# Fitting a nanobody to a mixed surface on RecU

This site on the Holliday junction resolvase RecU from Hungatella mixes oily side chains, exposed backbone and charges of both signs. A binder must cover the nonpolar parts without leaving polar groups buried and unpaired. All structures and changes in binding described here are computational predictions, with no measurement to confirm them.

Target sequence: MVSNKTAGSRFEKEFAGILADHWFWVHLFQENKNGQPCDVIAMKNGRAYLIDCKDCQSEIFPLSRIEENQINAMILFSMMGNAPGMFAIRFPDRKIYLLQYTKLQELQEAGFKRINETVCRTQGIPLEQWLEWSDRDAGDNRE

Starting nanobody: EVQLVESGGGVVQPGGSLRLSCVASRITFSYDNMAWYRQTPGNQRDWLATIIYEGETLYADSVKGRFTVSRDNAKNTVYLQMNSLRPEDTALYYCRDNWGLYWGQGTLVTVSS

The two are predicted to dock like this:
């Protein structure tokens, strides 16, 4: 059985490739002794995105897989004026969803301990839609 | 810019019903997930319900079965139907673009005997 760490590393490379194909500047952090906030930093249209990748081997993603270190890094990133950090979650059907860390905290406060694709679709955004949205000017040009 | 305007709040007795509305100023409302929140004094805003463009919904356990979110994409409007209201539902109710940073001004709901 492939470990979650090994599976996550492969997904990280695939995800970074998808973003690069859509004209993001992308850097994939590699494991090192100094610790890294998340897996991917990406930039496009003057905006930076801090993203942690979670490859889910089942139809259900347990929220316990969200690490306090990752949340703390995302909070600091957001305090610097950036969009909230996000989790990219891939399910076995290969669909990928982006959820802001703030949405995951809201779900935890509402009593969720695990989530599925329906929750990810309602509380986050499918990657394809996010890529389309990222190709537009944000803010006043969201017509 | 996106502007969100909530309405429909008011005073109602326990067990009563109210229907809140949230009108968005821009056509892009149709592509965004919209959510309802509420806030009582001294507390953070609590998420209640979300509806996506295609109509799929998700509810917090505290309101499931009593509240129903719906949308009319042609009118750029999201609704919250609140039934079986209780005094603890007294709060300022907000709608929000689920992905964006915009909040409405809020509409006050008071449930008192």
């Amino acid at each position: 059985m492939v470990s979650n760490k090994t599976a996550g590393s492969r997904f990280e490379k695939e995800f970074a490739g998808i973003l690069a194909d859509h004209w993001f500047w992308v850097h994939l952090f590699q494991e090192n002794k100094n610790g890294q906030p998340c897996d991917v930093i990406a930039m496009k249209n003057g905006r930076a995105y801090l993203i942690d990748c979670k490859d889910c081997q089942s139809e259900i993603f347990p929220l316990s897989r969200i690490e306090e270190n990752q949340i703390n890094a995302m909070i600091l990133f957001s305090m610097m004026g950036n969009a909230p950090g996000m989790f990219a979650i891939r399910f076995p059907d290969r669909k990928i969803y982006l959820l802001q860390y703030t949405k995951l905290q809201e779900l935890q406060e509402a009593g969720f301990k695990r989530i599925n694709e329906t929750v990810c679709r309602t509380q986050g955004i499918p990657l394809e839609q996010w890529l389309e949205w990222s190709d537009r000017d944000a803010g006043d040009n969201r017509e | 810019e996106v502007q969100l305007v909530e309405s429909g709040g008011g005073v109602v007795q326990p067990g009563g019903s109210l229907r809140l509305s949230c009108v968005a100023s821009r056509i892009t409302f149709s592509y965004d997930n919209m959510a309802w929140y509420r806030q009582t004094p001294g507390n953070q805003r609590d998420w209640l319900a979300t509806i996506i463009y295609e109509g799929e919904t998700l509810y917090a356990d505290s309101v499931k079965g009593r509240f129903t979110v719906s949308r009319d994409n042609a009118k750029n409007t999201v609704y919250l139907q609140m039934n079986s209201l209780r005094p603890e539902d007294t709060a300022l109710y907000y709608c929000r673009d689920n992905w964006g940073l915009y909040w409405g001004q809020g509409t006050l709901v008071t449930v008192s005997s």

Numbering runs sequentially along each chain and follows no antibody scheme. Every replacement is in the nanobody, and each variant is made from and compared with the best so far, called the working design.

## CDR1 and CDR2 against the helices

S30G/Y53R, in CDR1 and CDR2, is predicted to bind better and becomes the working design. Neither position holds a steady target contact before or after. Binder D32 gains a hydrogen bond to target Q129, while binder W47 leaves target F112, so any benefit seems indirect.

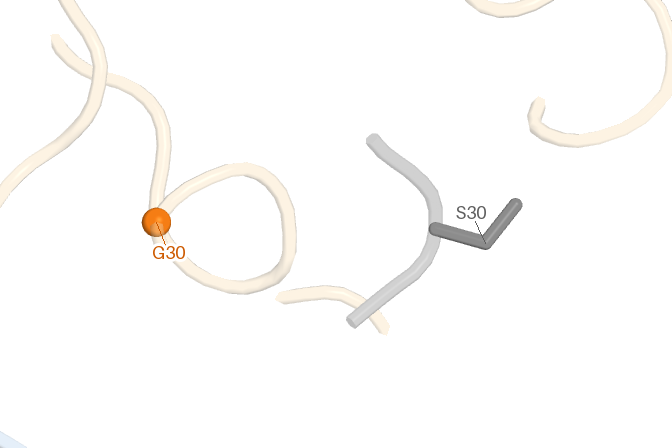
S30G, with the old binder laid onto the new pose and no target residue near enough to draw; close-ups show old side chains in gray, new ones in orange and target residues in blue. Here and below, any dashes link polar atoms that lie close in one sampled model; the discussion ignores those that don't recur across predictions.

With Y31E/I52T, predicted binding is greatly improved, and both replacements are kept. Binder Y31 has no steady partner, whereas glutamate forms a salt bridge with target R136. The smaller threonine at CDR2 position 52 still rests against target T122 but gives up target R121. The new charge pair is a plausible cause, though the two effects cannot be separated.

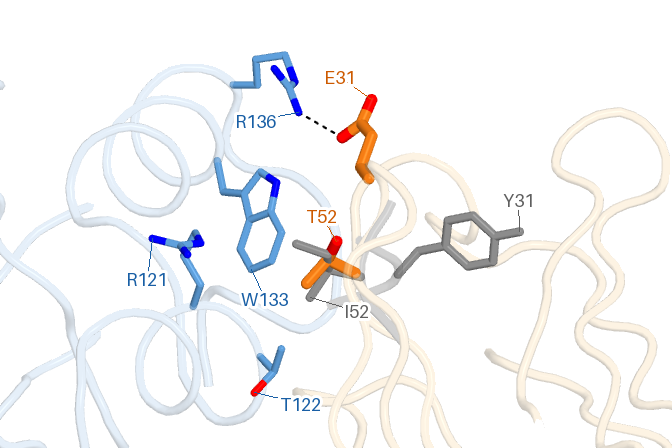
Y31E/I52T with target R121, T122, W133 and R136.

T50Y/L58H, both in CDR2, is strongly disfavored by the calculation. In the working design, T50 hydrogen-bonds to target Q123 and touches T122, while binder L58 covers target V119, T122 and Q123. The variant cannot be placed reliably; two rings may crowd a patch that suits compact side chains.

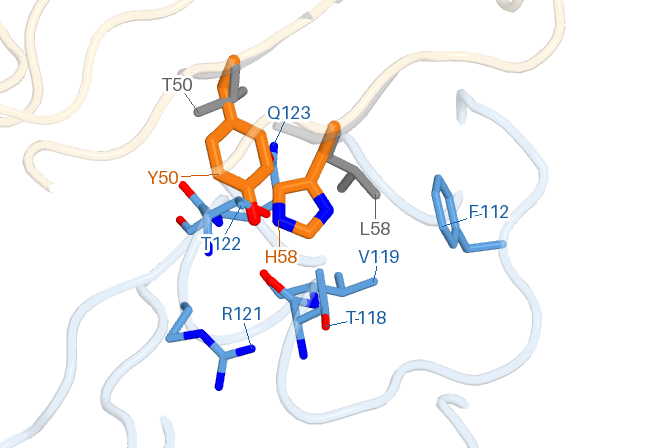
T50Y/L58H laid onto the earlier design's pose, with target F112, V119, T122 and Q123.

## CDR3 and the nonpolar patch

D32T/D97I underperforms by a wide margin in silico. Binder D32, in CDR1, lies against target W133, a contact threonine does not keep. CDR3 position 97 has no steady partner either way, and the backbone of neighboring N98 loses its hydrogen bond to target K103. The aspartates may help shape their loops, but the contacts leave the size of the drop unexplained.

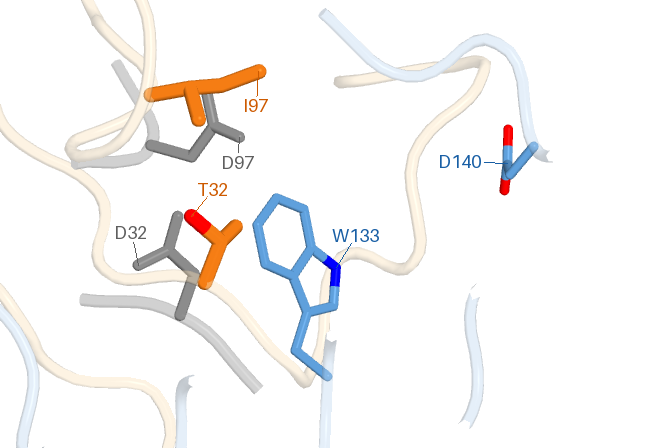
D32T/D97I with target W133 and D140.

The CDR3 pair N98L/W99V is predicted to bind much worse. Binder N98 hydrogen-bonds to target K103 and the Q123 backbone, whereas leucine only grazes the surface. Binder W99 spreads across target M86, L98, Q100, I125, W130 and W133; valine reaches just I125, Q129 and W133. The pose shifts, probably because polar anchoring and a broad ring are lost together.

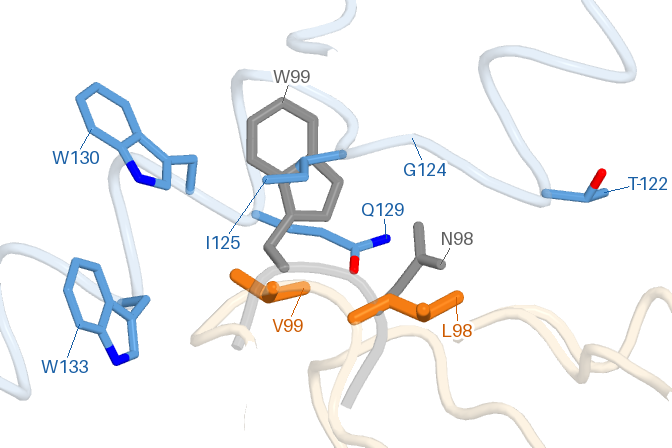
N98L/W99V, with the old binder laid onto the new pose, near target T122, G124, I125, W130 and W133.

## The exposed backbone and its flanks

Predicted binding falls sharply with E31F/N33P in CDR1, and no dependable pose emerges. Phenylalanine cannot form the salt bridge to target R136. Binder N33 hydrogen-bonds to the backbone of target R121, T122 and G124, which proline, lacking a donor, cannot reproduce.

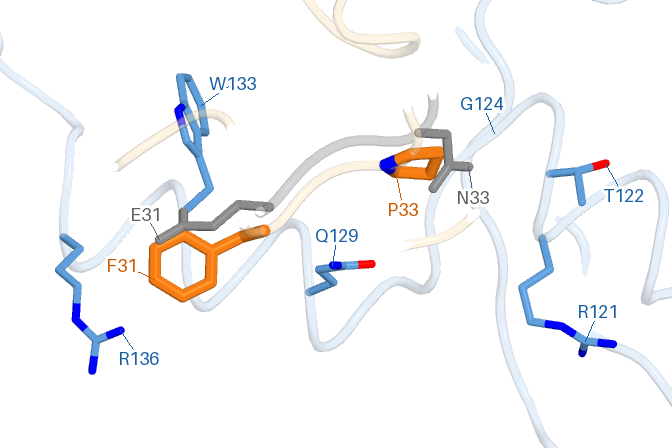
E31F/N33P with target R121, T122, G124 and R136.

E31Q/N33S is also heavily disfavored by the calculation. Neutral glutamine loses the bridge to target R136 and only brushes Q129 and W133. Serine skims the backbone stretch that asparagine binds. Polarity alone seems insufficient: charge at 31, reach at 33, or both may matter.

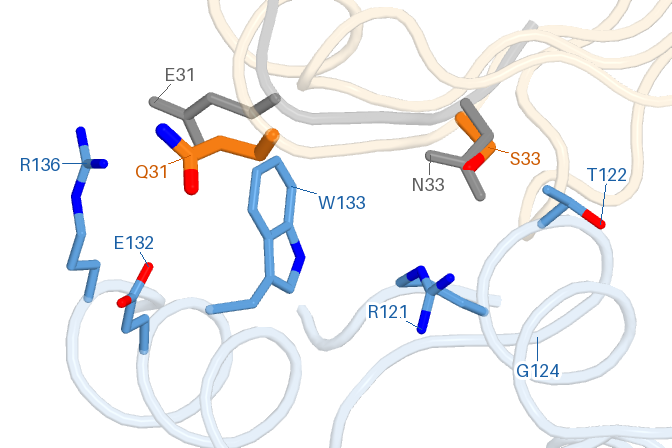
E31Q/N33S with target R121, T122, G124 and R136.

In CDR2, R53Y/L58D greatly underperforms in silico and yields no trustworthy pose. Binder R53 lies against target Q129, a contact that tyrosine lacks in the starting design. Aspartate at 58 would bring a charge to the spot where leucine covers target V119, probably at a cost in lost hydration.

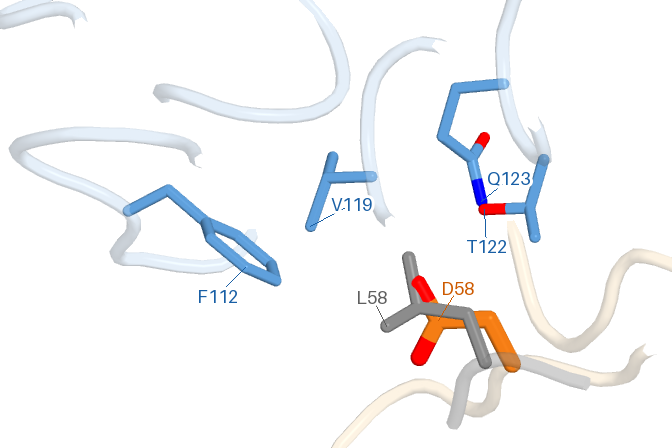
L58D with target F112, V119, T122 and Q123.

For D32P/L101F, predicted binding is much reduced. In CDR3, L101 only grazes target E143, while phenylalanine settles against target A83 and P84. However, proline drops the contact with target W133, binder E31 loses target R136, and binder E56 leaves target T118. The added packing apparently does not offset these losses.

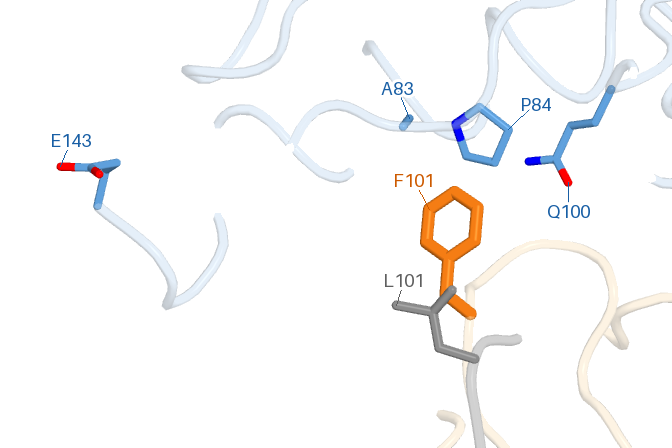
L101F with target A83, P84, Q100 and E143.

E31Y/N33F is predicted to bind far worse, and its placement is uncertain. The rings remove both the charge that pairs with target R136 and the amide that binds the target backbone. Phenylalanine at 33 would likely cover backbone groups without satisfying them.

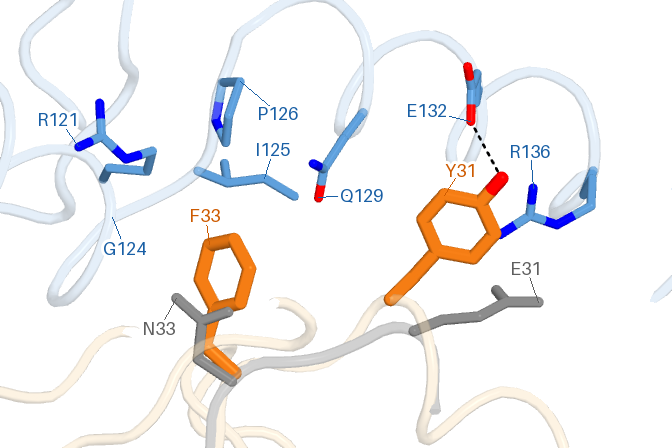
E31Y/N33F with target R121, G124, Q129 and R136.

The calculation strongly disfavors T28D/L58I, which has no reliable pose. Binder T28, in CDR1, scarcely meets target G139, and isoleucine keeps the nonpolar character of L58. The added charge or the altered branching beside target V119 could be responsible; the contacts do not settle it.

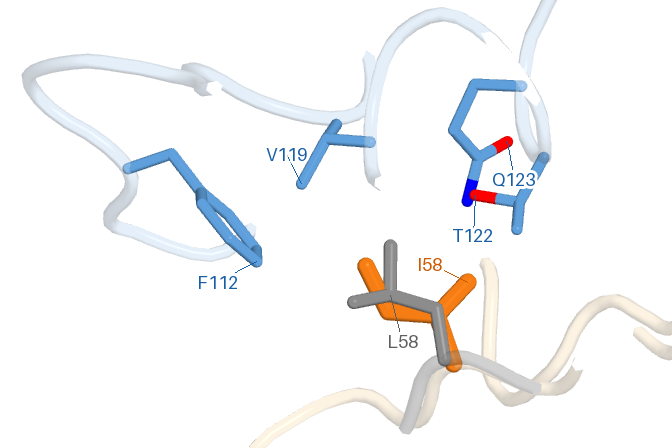
L58I with target F112, V119, T122 and Q123.

T52I/E56L, in CDR2, markedly underperforms in silico, again without a secure pose. Binder E56 forms a salt bridge with target R121 and a hydrogen bond to T118, and leucine can make neither. Isoleucine at 52 sits against target T122 in earlier designs, so suspicion falls more on losing the glutamate, though this is not tested alone.

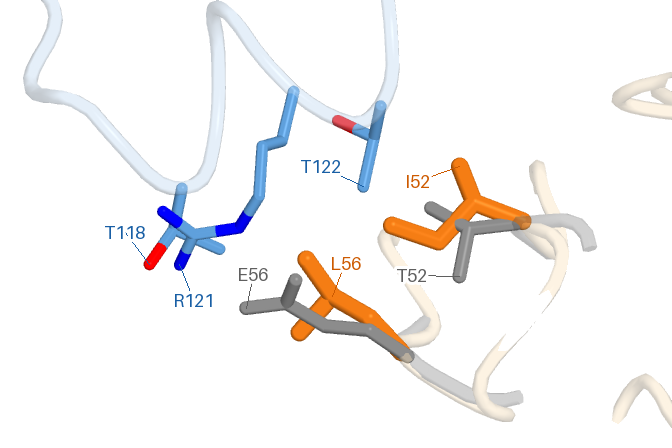
T52I/E56L laid onto the earlier design's pose, with target T118, R121 and T122.

## CDR3 and the charged rim

G100A/L101G, in CDR3, is predicted to bind better and becomes the working design. Neither new residue holds a steady contact, and the faint touch on target E143 disappears. Nearby, binder R96 gains a salt bridge with target E106, and the backbones or side chains of binder N98 and W99 gain hydrogen bonds to target T122 and Q100, respectively. Contacts from binder D32, W47 and E56 are lost. The loop may settle more favorably, but the R96 bridge cannot be the whole explanation, since it also appears with D32T/D97I.

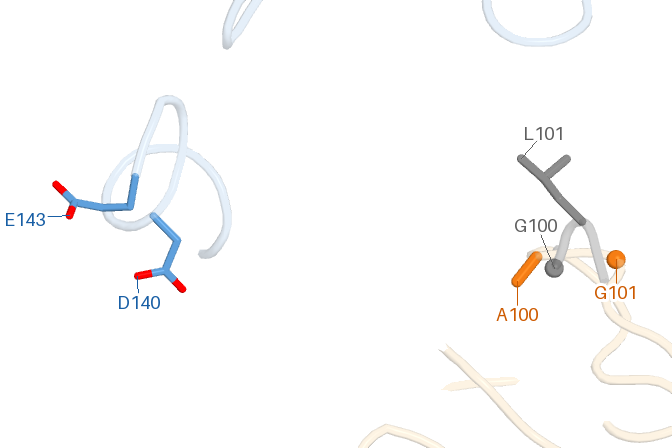
G100A/L101G with target D140 and E143.

E31Y/R53Y restores two starting residues, and predicted binding is greatly reduced. In the working design, E31 pairs with target R136, and R53 now pairs with target E132. Y31 merely leans on R136, Y53 has no steady partner, and binder W99 loses target W133. Complementary charges seem to suit this helix better than rings, even though binder E31 also lies near the like charge of target E132.

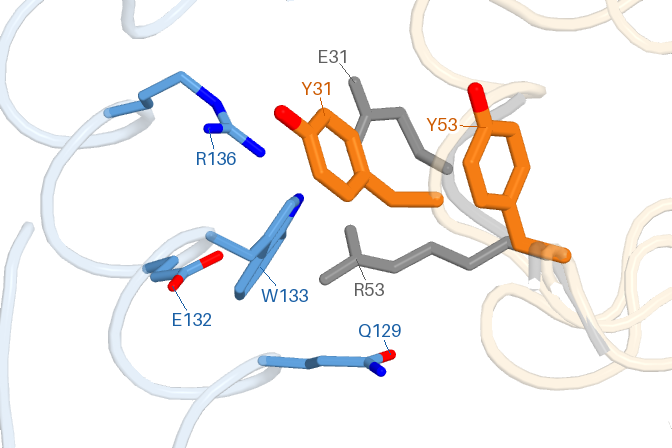
E31Y/R53Y with target Q129, E132, W133 and R136.

R53S/W99Y is predicted to bind much worse and cannot be positioned with confidence. Serine has neither the length nor the charge to pair with target E132. Tyrosine remains aromatic, but its smaller, hydroxyl-bearing ring may fit the nonpolar patch less well than tryptophan.

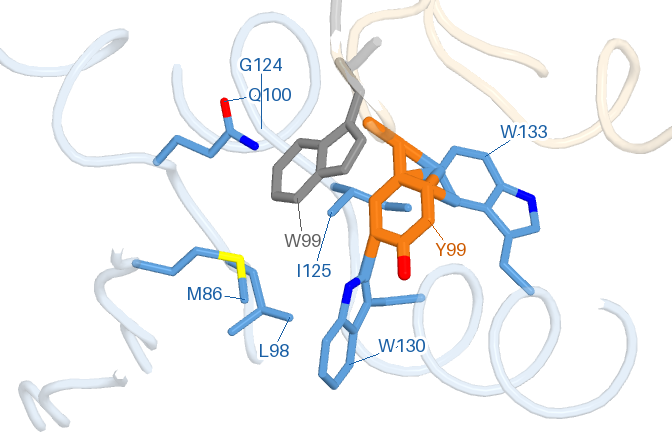
W99Y with target M86, L98, I125, W130 and W133.

## What the RecU surface asks for

The best design carries S30G/Y31E/I52T/Y53R/G100A/L101G. It far outperforms the starting nanobody in silico, and its interface is modelled with confidence.

Final nanobody: EVQLVESGGGVVQPGGSLRLSCVASRITFGEDNMAWYRQTPGNQRDWLATITREGETLYADSVKGRFTVSRDNAKNTVYLQMNSLRPEDTALYYCRDNWAGYWGQGTLVTVSS

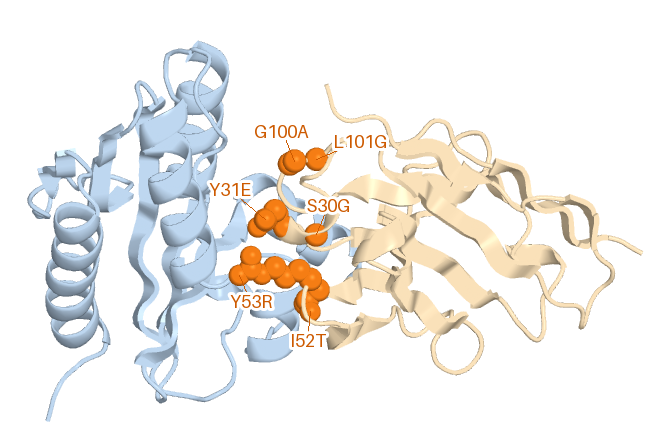
The final complex, with the target in pale blue, the binder in pale orange and side chains that differ from the start as orange spheres.

The predictions favor a broad aromatic at binder position 99, with tryptophan covering target M86, L98, I125, W130 and W133. They favor asparagines at 33 and 98 to bind the target backbone between R121 and G124, and compact T50, T52 and L58 around target T122. Framework Y37 and W47, never varied, add hydrogen bonds to target K103 and E106 and packing on target F112 and Q123.

At the rim, the calculation favors complementary charges: binder E31 with target R136, binder R53 with target E132, binder E56 with target R121, and binder R96 with target E106. Small residues suit binder positions 100 and 101.

Because replacements come in pairs, individual preferences remain inferences. The pattern argues against shrinking binder W99, removing the asparagine amides, neutralizing the paired charges, introducing proline at 32 or 33, or placing rings or charge at 58.